User: The target is an SCP2 domain-containing protein from a Candidatus Helarchaeota archaeon.

Target sequence: MKTEIEIIGEMLFATYYSKEKEERDKLTEDWNRTFLITIKEQGTLIVSIIDGEISIKVIEEGEEKPEVDFEMEADVETLTKFTVYSSYGIKDWFKRFGNILRRKVKFKPFRKIRDVIRMARIMGV

Starting minibinder: MSKAERKRRLREKHGASTAAAVELIRALRSGKGVEEADRRFQEAKRSLQELLDLIEAMRAAEQ

A model of the two together, with the target as the first chain:
Amino acid sequence: MKTEIEIIGEMLFATYYSKEKEERDKLTEDWNRTFLITIKEQGTLIVSIIDGEISIKVIEEGEEKPEVDFEMEADVETLTKFTVYSSYGIKDWFKRFGNILRRKVKFKPFRKIRDVIRMARIMGV
Amino acid sequence: MSKAERKRRLREKHGASTAAAVELIRALRSGKGVEEADRRFQEAKRSLQELLDLIEAMRAAEQ
């Protein structure tokens, strides 16, 4: 039986590949990143976007945490809200999701906020 | 089909897929209806893929 974190990983994978290839290539142009998504009380996903292709794995309990470009933590509800399709510019995106990002998402280091925003746009439809 | 209509339909199908994933998580937490919720999740993903396939077929036919 699939676990909650596996289902969330499938949701994110389907979200990314629900975009047409041309859109995926544009969003990920010169953007190669590996990052962690920790889902409260559920576990941690390691996500890589390399040359426009996404890889998502569950980090097993006890497994050493790899060095990544950034990390974030959120609950399931917050992650589903980031899958909203977005043609928004950065200003409009912050207008709609800024309070959620500030209150419901932890990320580090803070200097990587633009990477977190890019990731949220990539994972939106 | 116009670009705007294509984006609207993709948003609808993807939204249904996401909603079904949330419902499957809820079913797992309650222990009730897991098989039906999983079926609905797979169906929603299939419906999204069918739309993507239709869009690609229309693009190819224009060539």

All structures and binding effects discussed here are computed predictions, not experimental measurements.

Tell me whether p.Ile25Tyr affects how the binder binds the target.

Model: It seems to: predicted binding weakens sharply. Ile25, on the binder's first helix, nestles against target Glu4, Ile7 and Ile8. With tyrosine there, no reliable bound arrangement emerges. The large, polar-tipped ring probably fits poorly where a compact hydrophobic side chain sits.

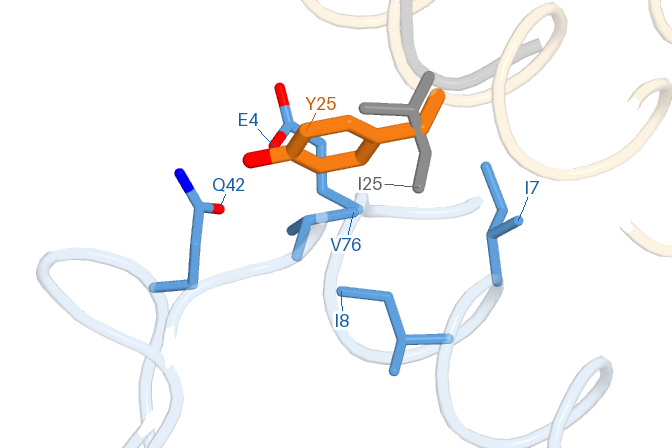
The p.Ile25Tyr variant is overlaid on the earlier pose, with the old side chain gray, the new one orange, and target Glu4, Ile7, Ile8 and Val76 blue. In every panel, a dashed line is a polar contact in that particular model; the discussion ignores those that don't recur across predictions.

User: Does the p.Leu10Glu design represent an improvement in binding?

Model: No, a large predicted regression. Leu10, on the first helix, only grazes target Ser18 and Glu20, yet the edited binder cannot be placed with confidence. A new negative charge so near Glu20 may be repelled.

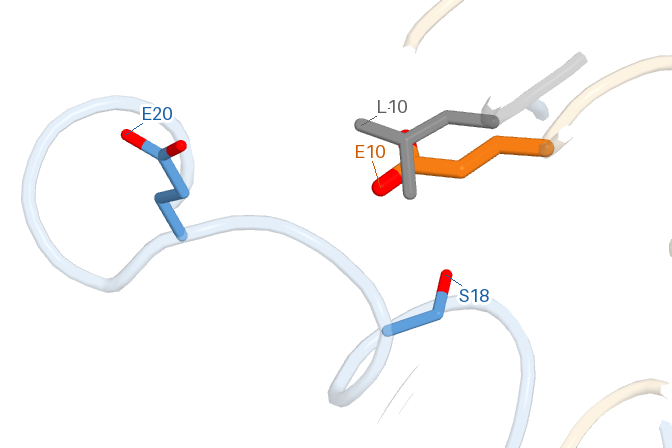
The p.Leu10Glu edit is shown with target Ser18 and Glu20.

User: Hypothetically, would p.Leu48Ile make binding worse or better?

Model: Much worse, in the prediction. Leu48, on the binder's second helix, rests against target Ser18, and isoleucine leaves the docking uncertain. The two side chains are the same size, so shape is the likely issue: isoleucine branches closer to the backbone and is less at home in a helix.

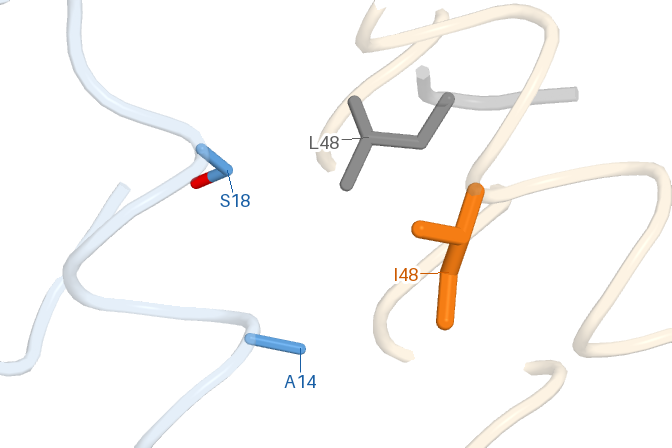
The p.Leu48Ile variant is overlaid on the earlier pose beside target Ala14 and Ser18.

User: In terms of binding, is p.Ile55Asp an improvement or a regression over the running best?

Model: A predicted regression. Ile55, on the second helix, just brushes target Glu20, while aspartate makes no lasting contact. Binder Arg6 and Arg59 also lose their salt bridges to Glu20. The added acid may compete for those arginines or push the glutamate away.

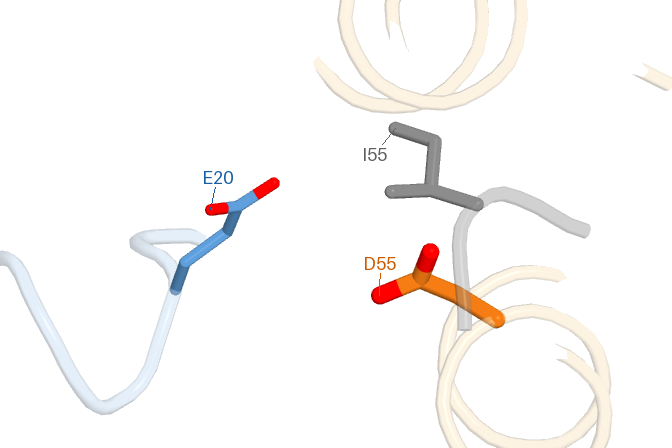
The p.Ile55Asp edit is shown with target Glu20.

User: Could p.Arg6Leu give the binder a tighter hold on the target?

Model: No, a far looser hold is expected. Arg6, early in the first helix, forms a salt bridge with target Glu20. Leucine has no charge to offer, which plausibly explains why this design finds no convincing position on the target.

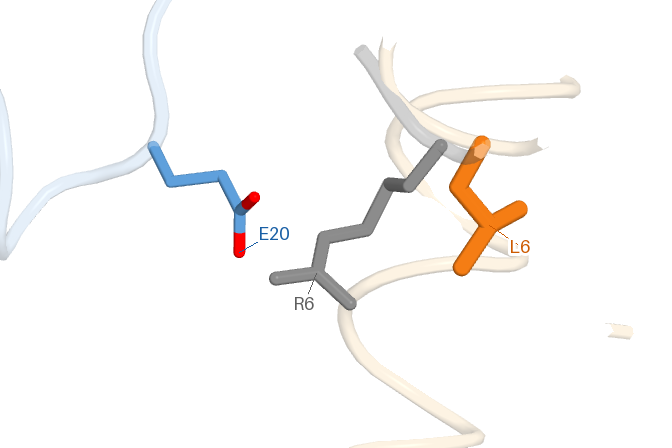
The p.Arg6Leu variant is overlaid on the earlier pose beside target Glu20.

User: Tell me whether p.Ile55Phe affects binding.

Model: It seems to: predicted binding improves, and this design becomes the running best. The contacts don't explain the gain, since binder Ile55 grazes target Glu20 and Phe55 has no steady partner on the target. The position does better with an uncharged aromatic ring than with either isoleucine or aspartate.

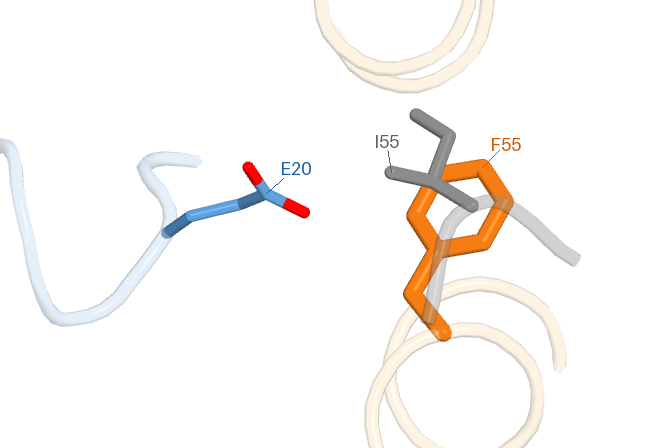
The p.Ile55Phe edit is shown with target Glu20.

User: Does adding p.Arg6Phe and p.Leu24Trp represent an improvement?

Model: No, a large computed regression. In the running best, binder Arg6 lies against target Glu20 and pairs with its charge, while binder Leu24, further along the first helix, touches target Ile7. The double edit has no dependable docking. Losing the salt bridge could be enough, given p.Arg6Leu, but tryptophan's bulk may also contribute.

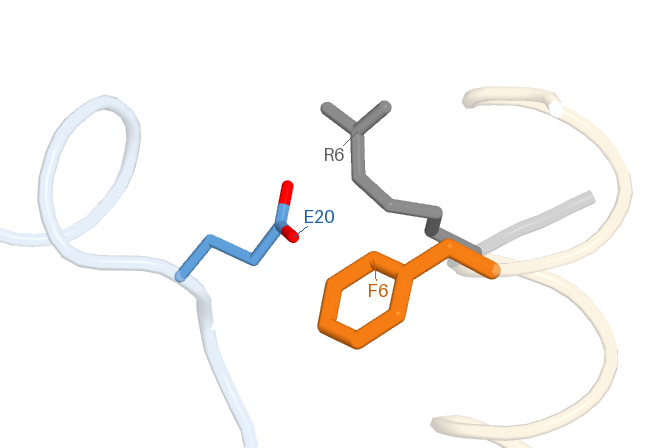
The p.Arg6Phe edit is overlaid on the earlier pose beside target Glu20.

User: Would p.His14Tyr together with p.Lys45Arg make binding worse or better?

Model: Far worse, as modelled, with no clear bound position. His14, on the first helix, hydrogen-bonds to target Thr15 and lies against it and Ser18. Lys45, on the second, forms a salt bridge with target Glu10 near the like-charged target Lys2. Tyrosine may be too long to keep the hydrogen bond, and arginine keeps the charge but changes its geometry. Either edit could be responsible.

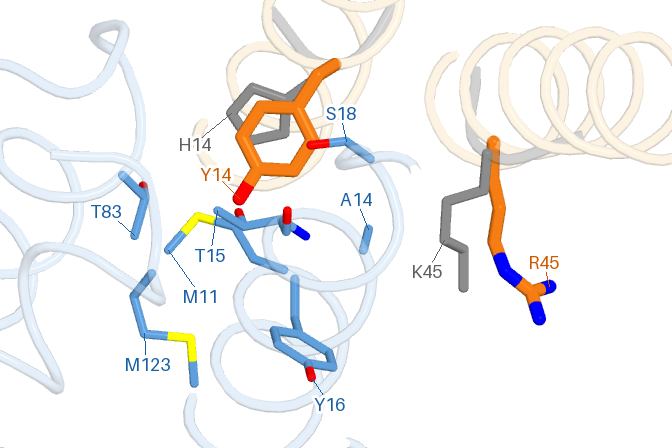
The p.His14Tyr and p.Lys45Arg variant is overlaid on the earlier pose, with target residues including Met11, Thr15, Ser18 and Thr83.

User: Is p.Arg6Ile an improvement or a regression over the running best?

Model: A severe predicted regression. Isoleucine cannot reproduce binder Arg6's salt bridge to target Glu20, and the complex becomes uncertain. Leucine, isoleucine and, in a double edit, phenylalanine all fare badly here, suggesting that hydrophobic contact cannot replace the charge.

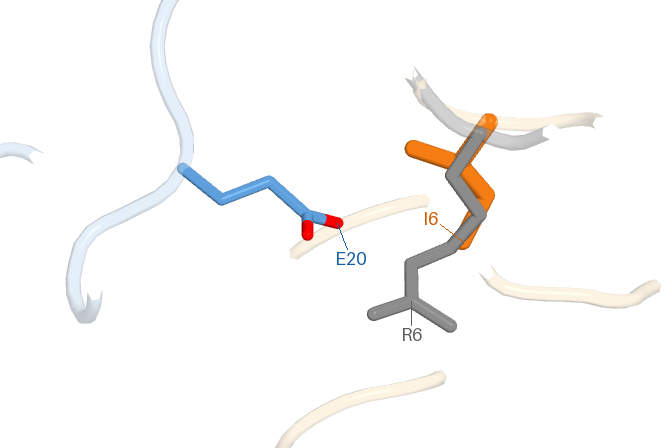
The p.Arg6Ile variant is overlaid on the earlier pose beside target Glu20.

User: Could p.Arg29Leu give the binder a tighter hold?

Model: No, the modelled hold is much looser. Arg29, late in the first helix, lies along target Glu4 and forms a salt bridge with it. The leucine design has no trustworthy placement, probably because a shorter, neutral side chain leaves that acid without its partner.

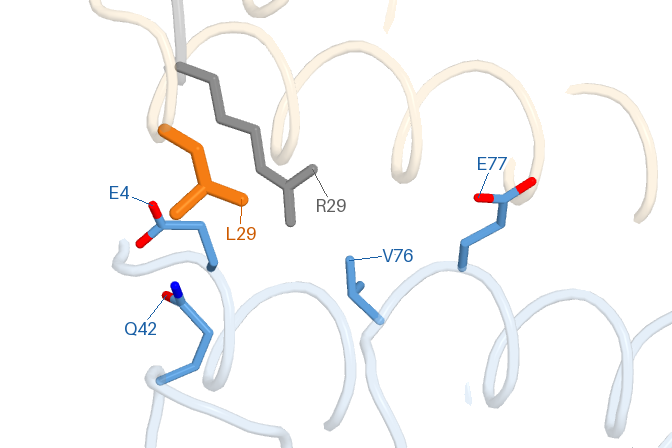
The p.Arg29Leu edit is shown with target Glu4, Gln42, Val76 and Glu77.

User: Tell me whether p.Arg11Met affects binding.

Model: It seems to: computed binding weakens greatly, and the binder's position is left in doubt. Arg11, on the first helix, has no persistent target contact in the running best, so the contacts don't account for this loss.

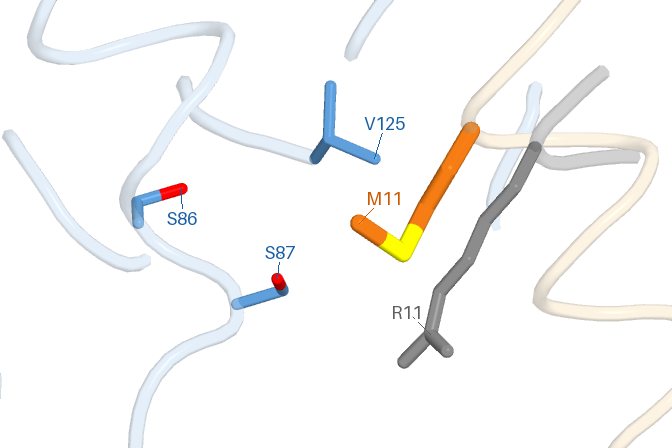
The p.Arg11Met edit is shown with target Ser86, Ser87 and Val125.

User: Does the design with p.Lys3Glu and p.Leu28Gln represent an improvement?

Model: No, a large predicted regression. Near opposite ends of the first helix, Lys3 skims target Glu22, and Leu28 presses against target Met1, Glu4 and Ile7. The edited binder docks unreliably. Reversing a charge near an acid could hurt, as could making a hydrophobic contact polar, and this design doesn't separate the two.

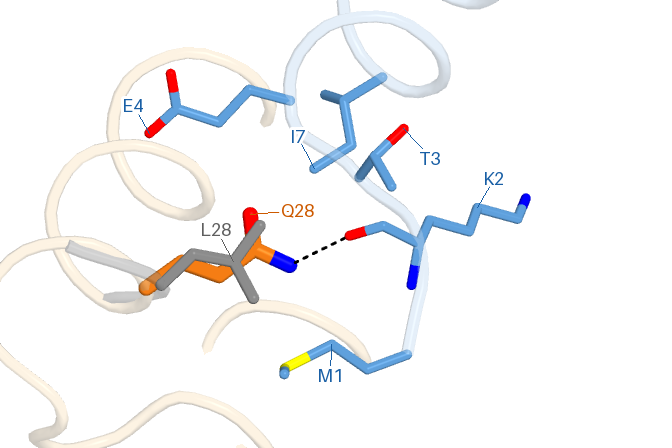
The p.Leu28Gln edit is shown with target Met1, Lys2, Thr3, Glu4 and Ile7.

User: Hypothetically, would p.Leu28Met make binding worse or better?

Model: Neither, according to the prediction. Binder Met28 keeps leucine's contact with target Glu4 but trades Met1 and Ile7 for Thr3, and binder Leu52 gains a contact with target Ser18. A flexible hydrophobic side chain appears to be an adequate substitute. The running best keeps Leu28.

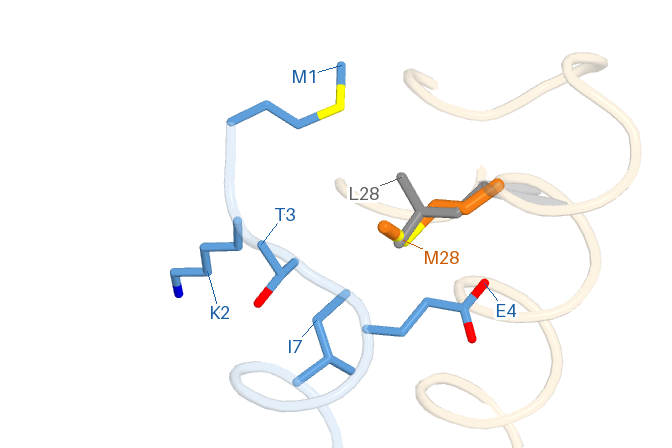
The p.Leu28Met edit is shown with target Met1, Lys2, Thr3, Glu4 and Ile7.

User: In terms of binding, is p.Lys7His an improvement or a regression?

Model: A steep regression is predicted. Lys7, on the first helix, forms a salt bridge with target Glu23, and the histidine design yields no credible complex. Histidine is shorter and mostly uncharged at neutral pH, so it probably cannot sustain that pairing.

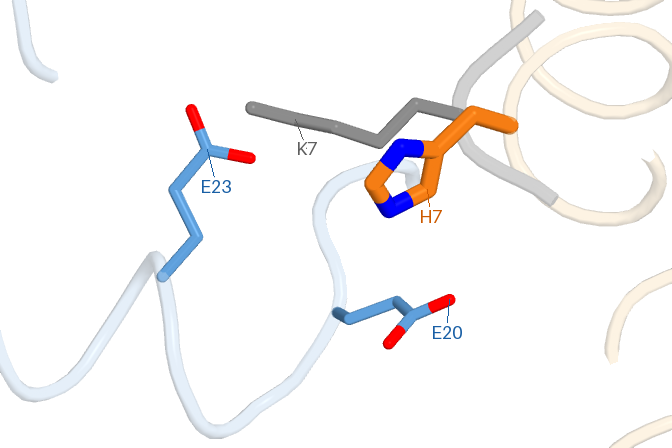
The p.Lys7His edit is shown with target Glu20 and Glu23.

User: Could p.Gly15Asn with p.Leu24Tyr give the binder a tighter hold?

Model: Yes, a tighter predicted hold, and both first-helix edits join Phe55 in the running best. Binder Tyr24 keeps leucine's contact with target Ile7, and also leans on target Lys2 and hydrogen-bonds to its backbone. Binder Asn15 lightly touches target Val84, where glycine has no steady contact. Tyrosine's combination of ring and hydroxyl seems suited to the place where the target's helix meets a loop, but neither edit is tested alone, so the gain belongs to the pair.

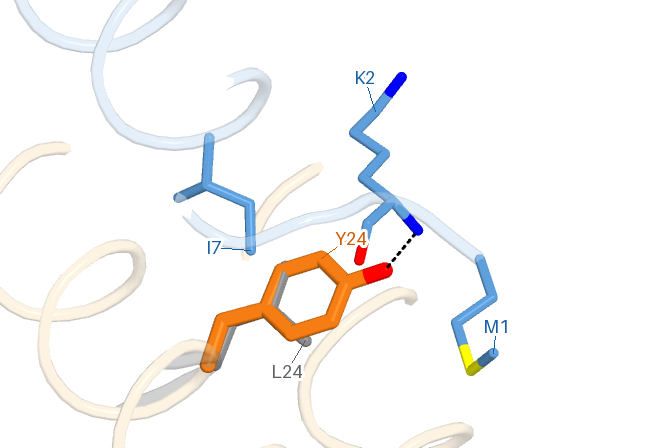
The p.Leu24Tyr edit is shown with target Met1, Lys2 and Ile7.

User: Tell me whether p.Ile25Gln affects binding.

Model: It seems to: modelled binding falls steeply. Binder Ile25 still sits against target Glu4, Ile7 and Ile8, whereas glutamine leaves the docking unresolved. Like tyrosine, it brings a longer side chain with a polar end to a largely hydrophobic patch, which likely prefers something compact and nonpolar.

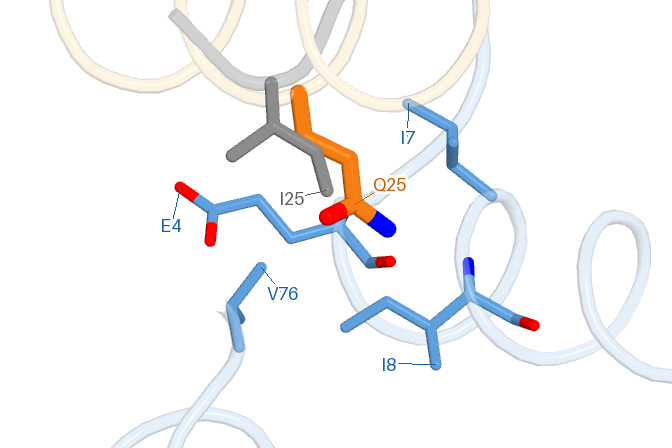
The p.Ile25Gln variant is overlaid on the earlier pose beside target Glu4, Ile7, Ile8 and Val76.

User: Does combining p.Lys7Arg and p.Val22Ala represent an improvement?

Model: No, a major computed regression, without a reliable bound arrangement. Binder Lys7 pairs with target Glu23, and binder Val22, on the same helix, rests on target Thr80. Arginine preserves the charge but alters its reach, while alanine removes packing surface. Either change, or both, may be to blame.

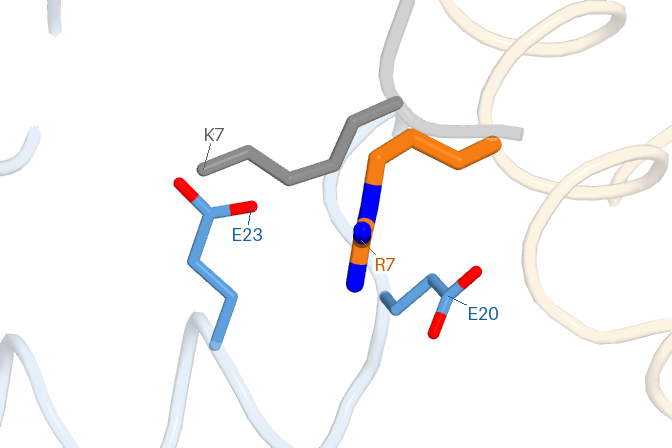
The p.Lys7Arg edit is shown with target Glu20 and Glu23.

User: Would p.Phe41Tyr make this binder worse at binding or better?

Model: Better, in the prediction, and the edit enters the running best. Phe41, on the second helix, lies against target Ile7 and Glu10. Tyr41 instead meets target Lys2 and hydrogen-bonds to Glu10, a plausible benefit of the added hydroxyl.

Contacts shift elsewhere too. Binder His14 leaves target Ser18 and gains Tyr85, and binder Thr18 hydrogen-bonds to the backbone of target Thr83. Binder Arg6 and Leu10 stop packing against target Glu20, although the Arg6 salt bridge remains. The gain may partly reflect this wider resettling.

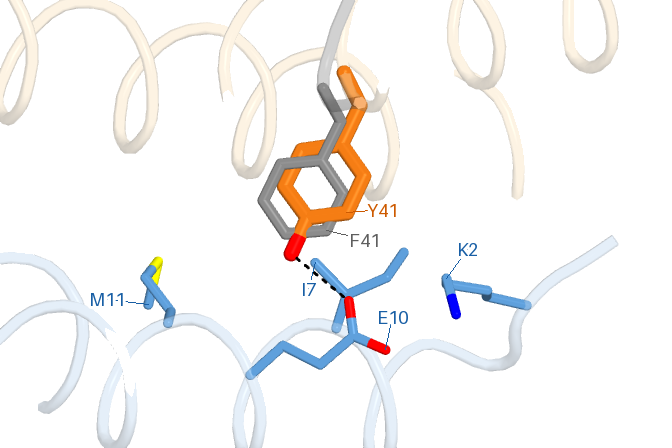
The p.Phe41Tyr edit is shown with target Lys2, Ile7, Glu10 and Met11.

User: Is p.Arg11Leu with p.Val22Asp an improvement or a regression over the running best?

Model: A large predicted regression. Binder Arg11 now lies against target Tyr85, and binder Val22 against target Thr80. With both replaced, the binder has no convincing placement. Aspartate may bury a charge at a packing site, but p.Arg11Met suggests that losing the arginine could be damaging by itself.

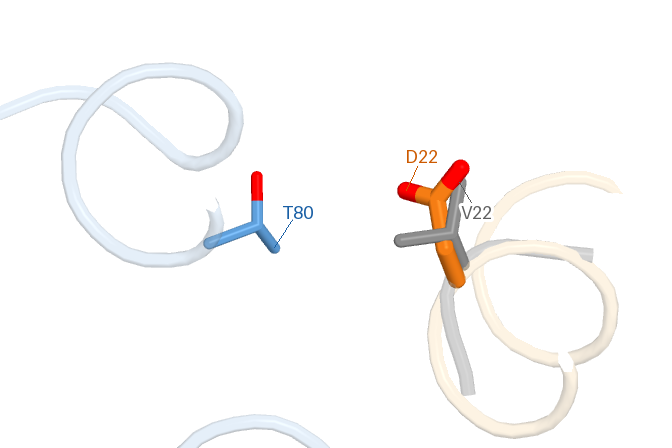
The p.Val22Asp edit is overlaid on the earlier pose beside target Thr80.

User: Which design is best overall?

Model: The one carrying p.Gly15Asn, p.Leu24Tyr, p.Phe41Tyr and p.Ile55Phe. It is predicted to bind far better than the starting design, and its interface is modelled with confidence.

Its sequence: MSKAERKRRLREKHNASTAAAVEYIRALRSGKGVEEADRRYQEAKRSLQELLDLFEAMRAAEQ

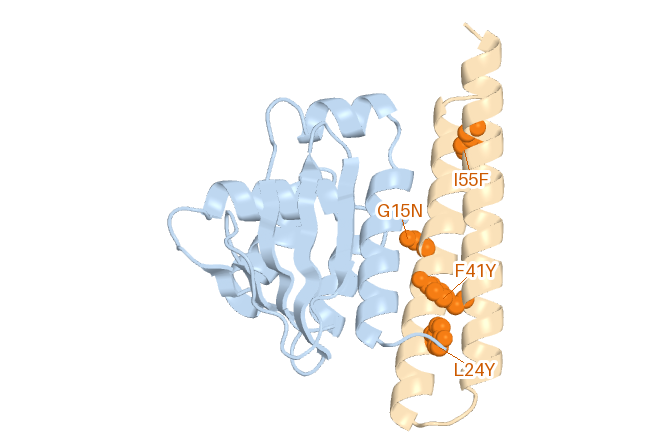
The whole complex is shown with the target pale blue, the binder pale orange, and side chains that differ from the start as orange spheres.

User: What does this target want from a binder?

Model: The predictions favor a nonpolar face on the binder's first helix. Ala21 meets target Met11, Val22 meets target Thr80, Ile25 meets target Glu4, Ile7 and Val76, and Leu28 meets target Thr3 and Glu4. Methionine serves about as well at binder position 28.

Around that face, they favor positive side chains opposite the target's acids: binder Arg6 for Glu20, Arg29 for Glu4 and Lys45 for Glu10. Binder Lys7, which pairs with target Glu23 in earlier designs, and binder Arg11, against target Tyr85, also look worth keeping.

They also favor side chains that both pack and hydrogen-bond. Binder Tyr24 and Tyr41 both rest on target Lys2, bonding respectively to its backbone and to target Glu10. Binder His14 bonds to target Thr15 and, like binder Thr18, to the backbone of target Thr83. In the final design, binder Asn15 lies against target Val84 and Tyr85 and bonds to the latter's backbone. Phenylalanine is preferred at binder position 55, though it has no steady contact.

The predictions argue against acids at binder positions 10 and 55, near target Glu20, against long, polar-ended side chains at 25, and against swapping the charges at 6, 7, 11 or 29 for neutral residues. Even conservative edits call for care, as isoleucine at binder position 48 is strongly disfavored.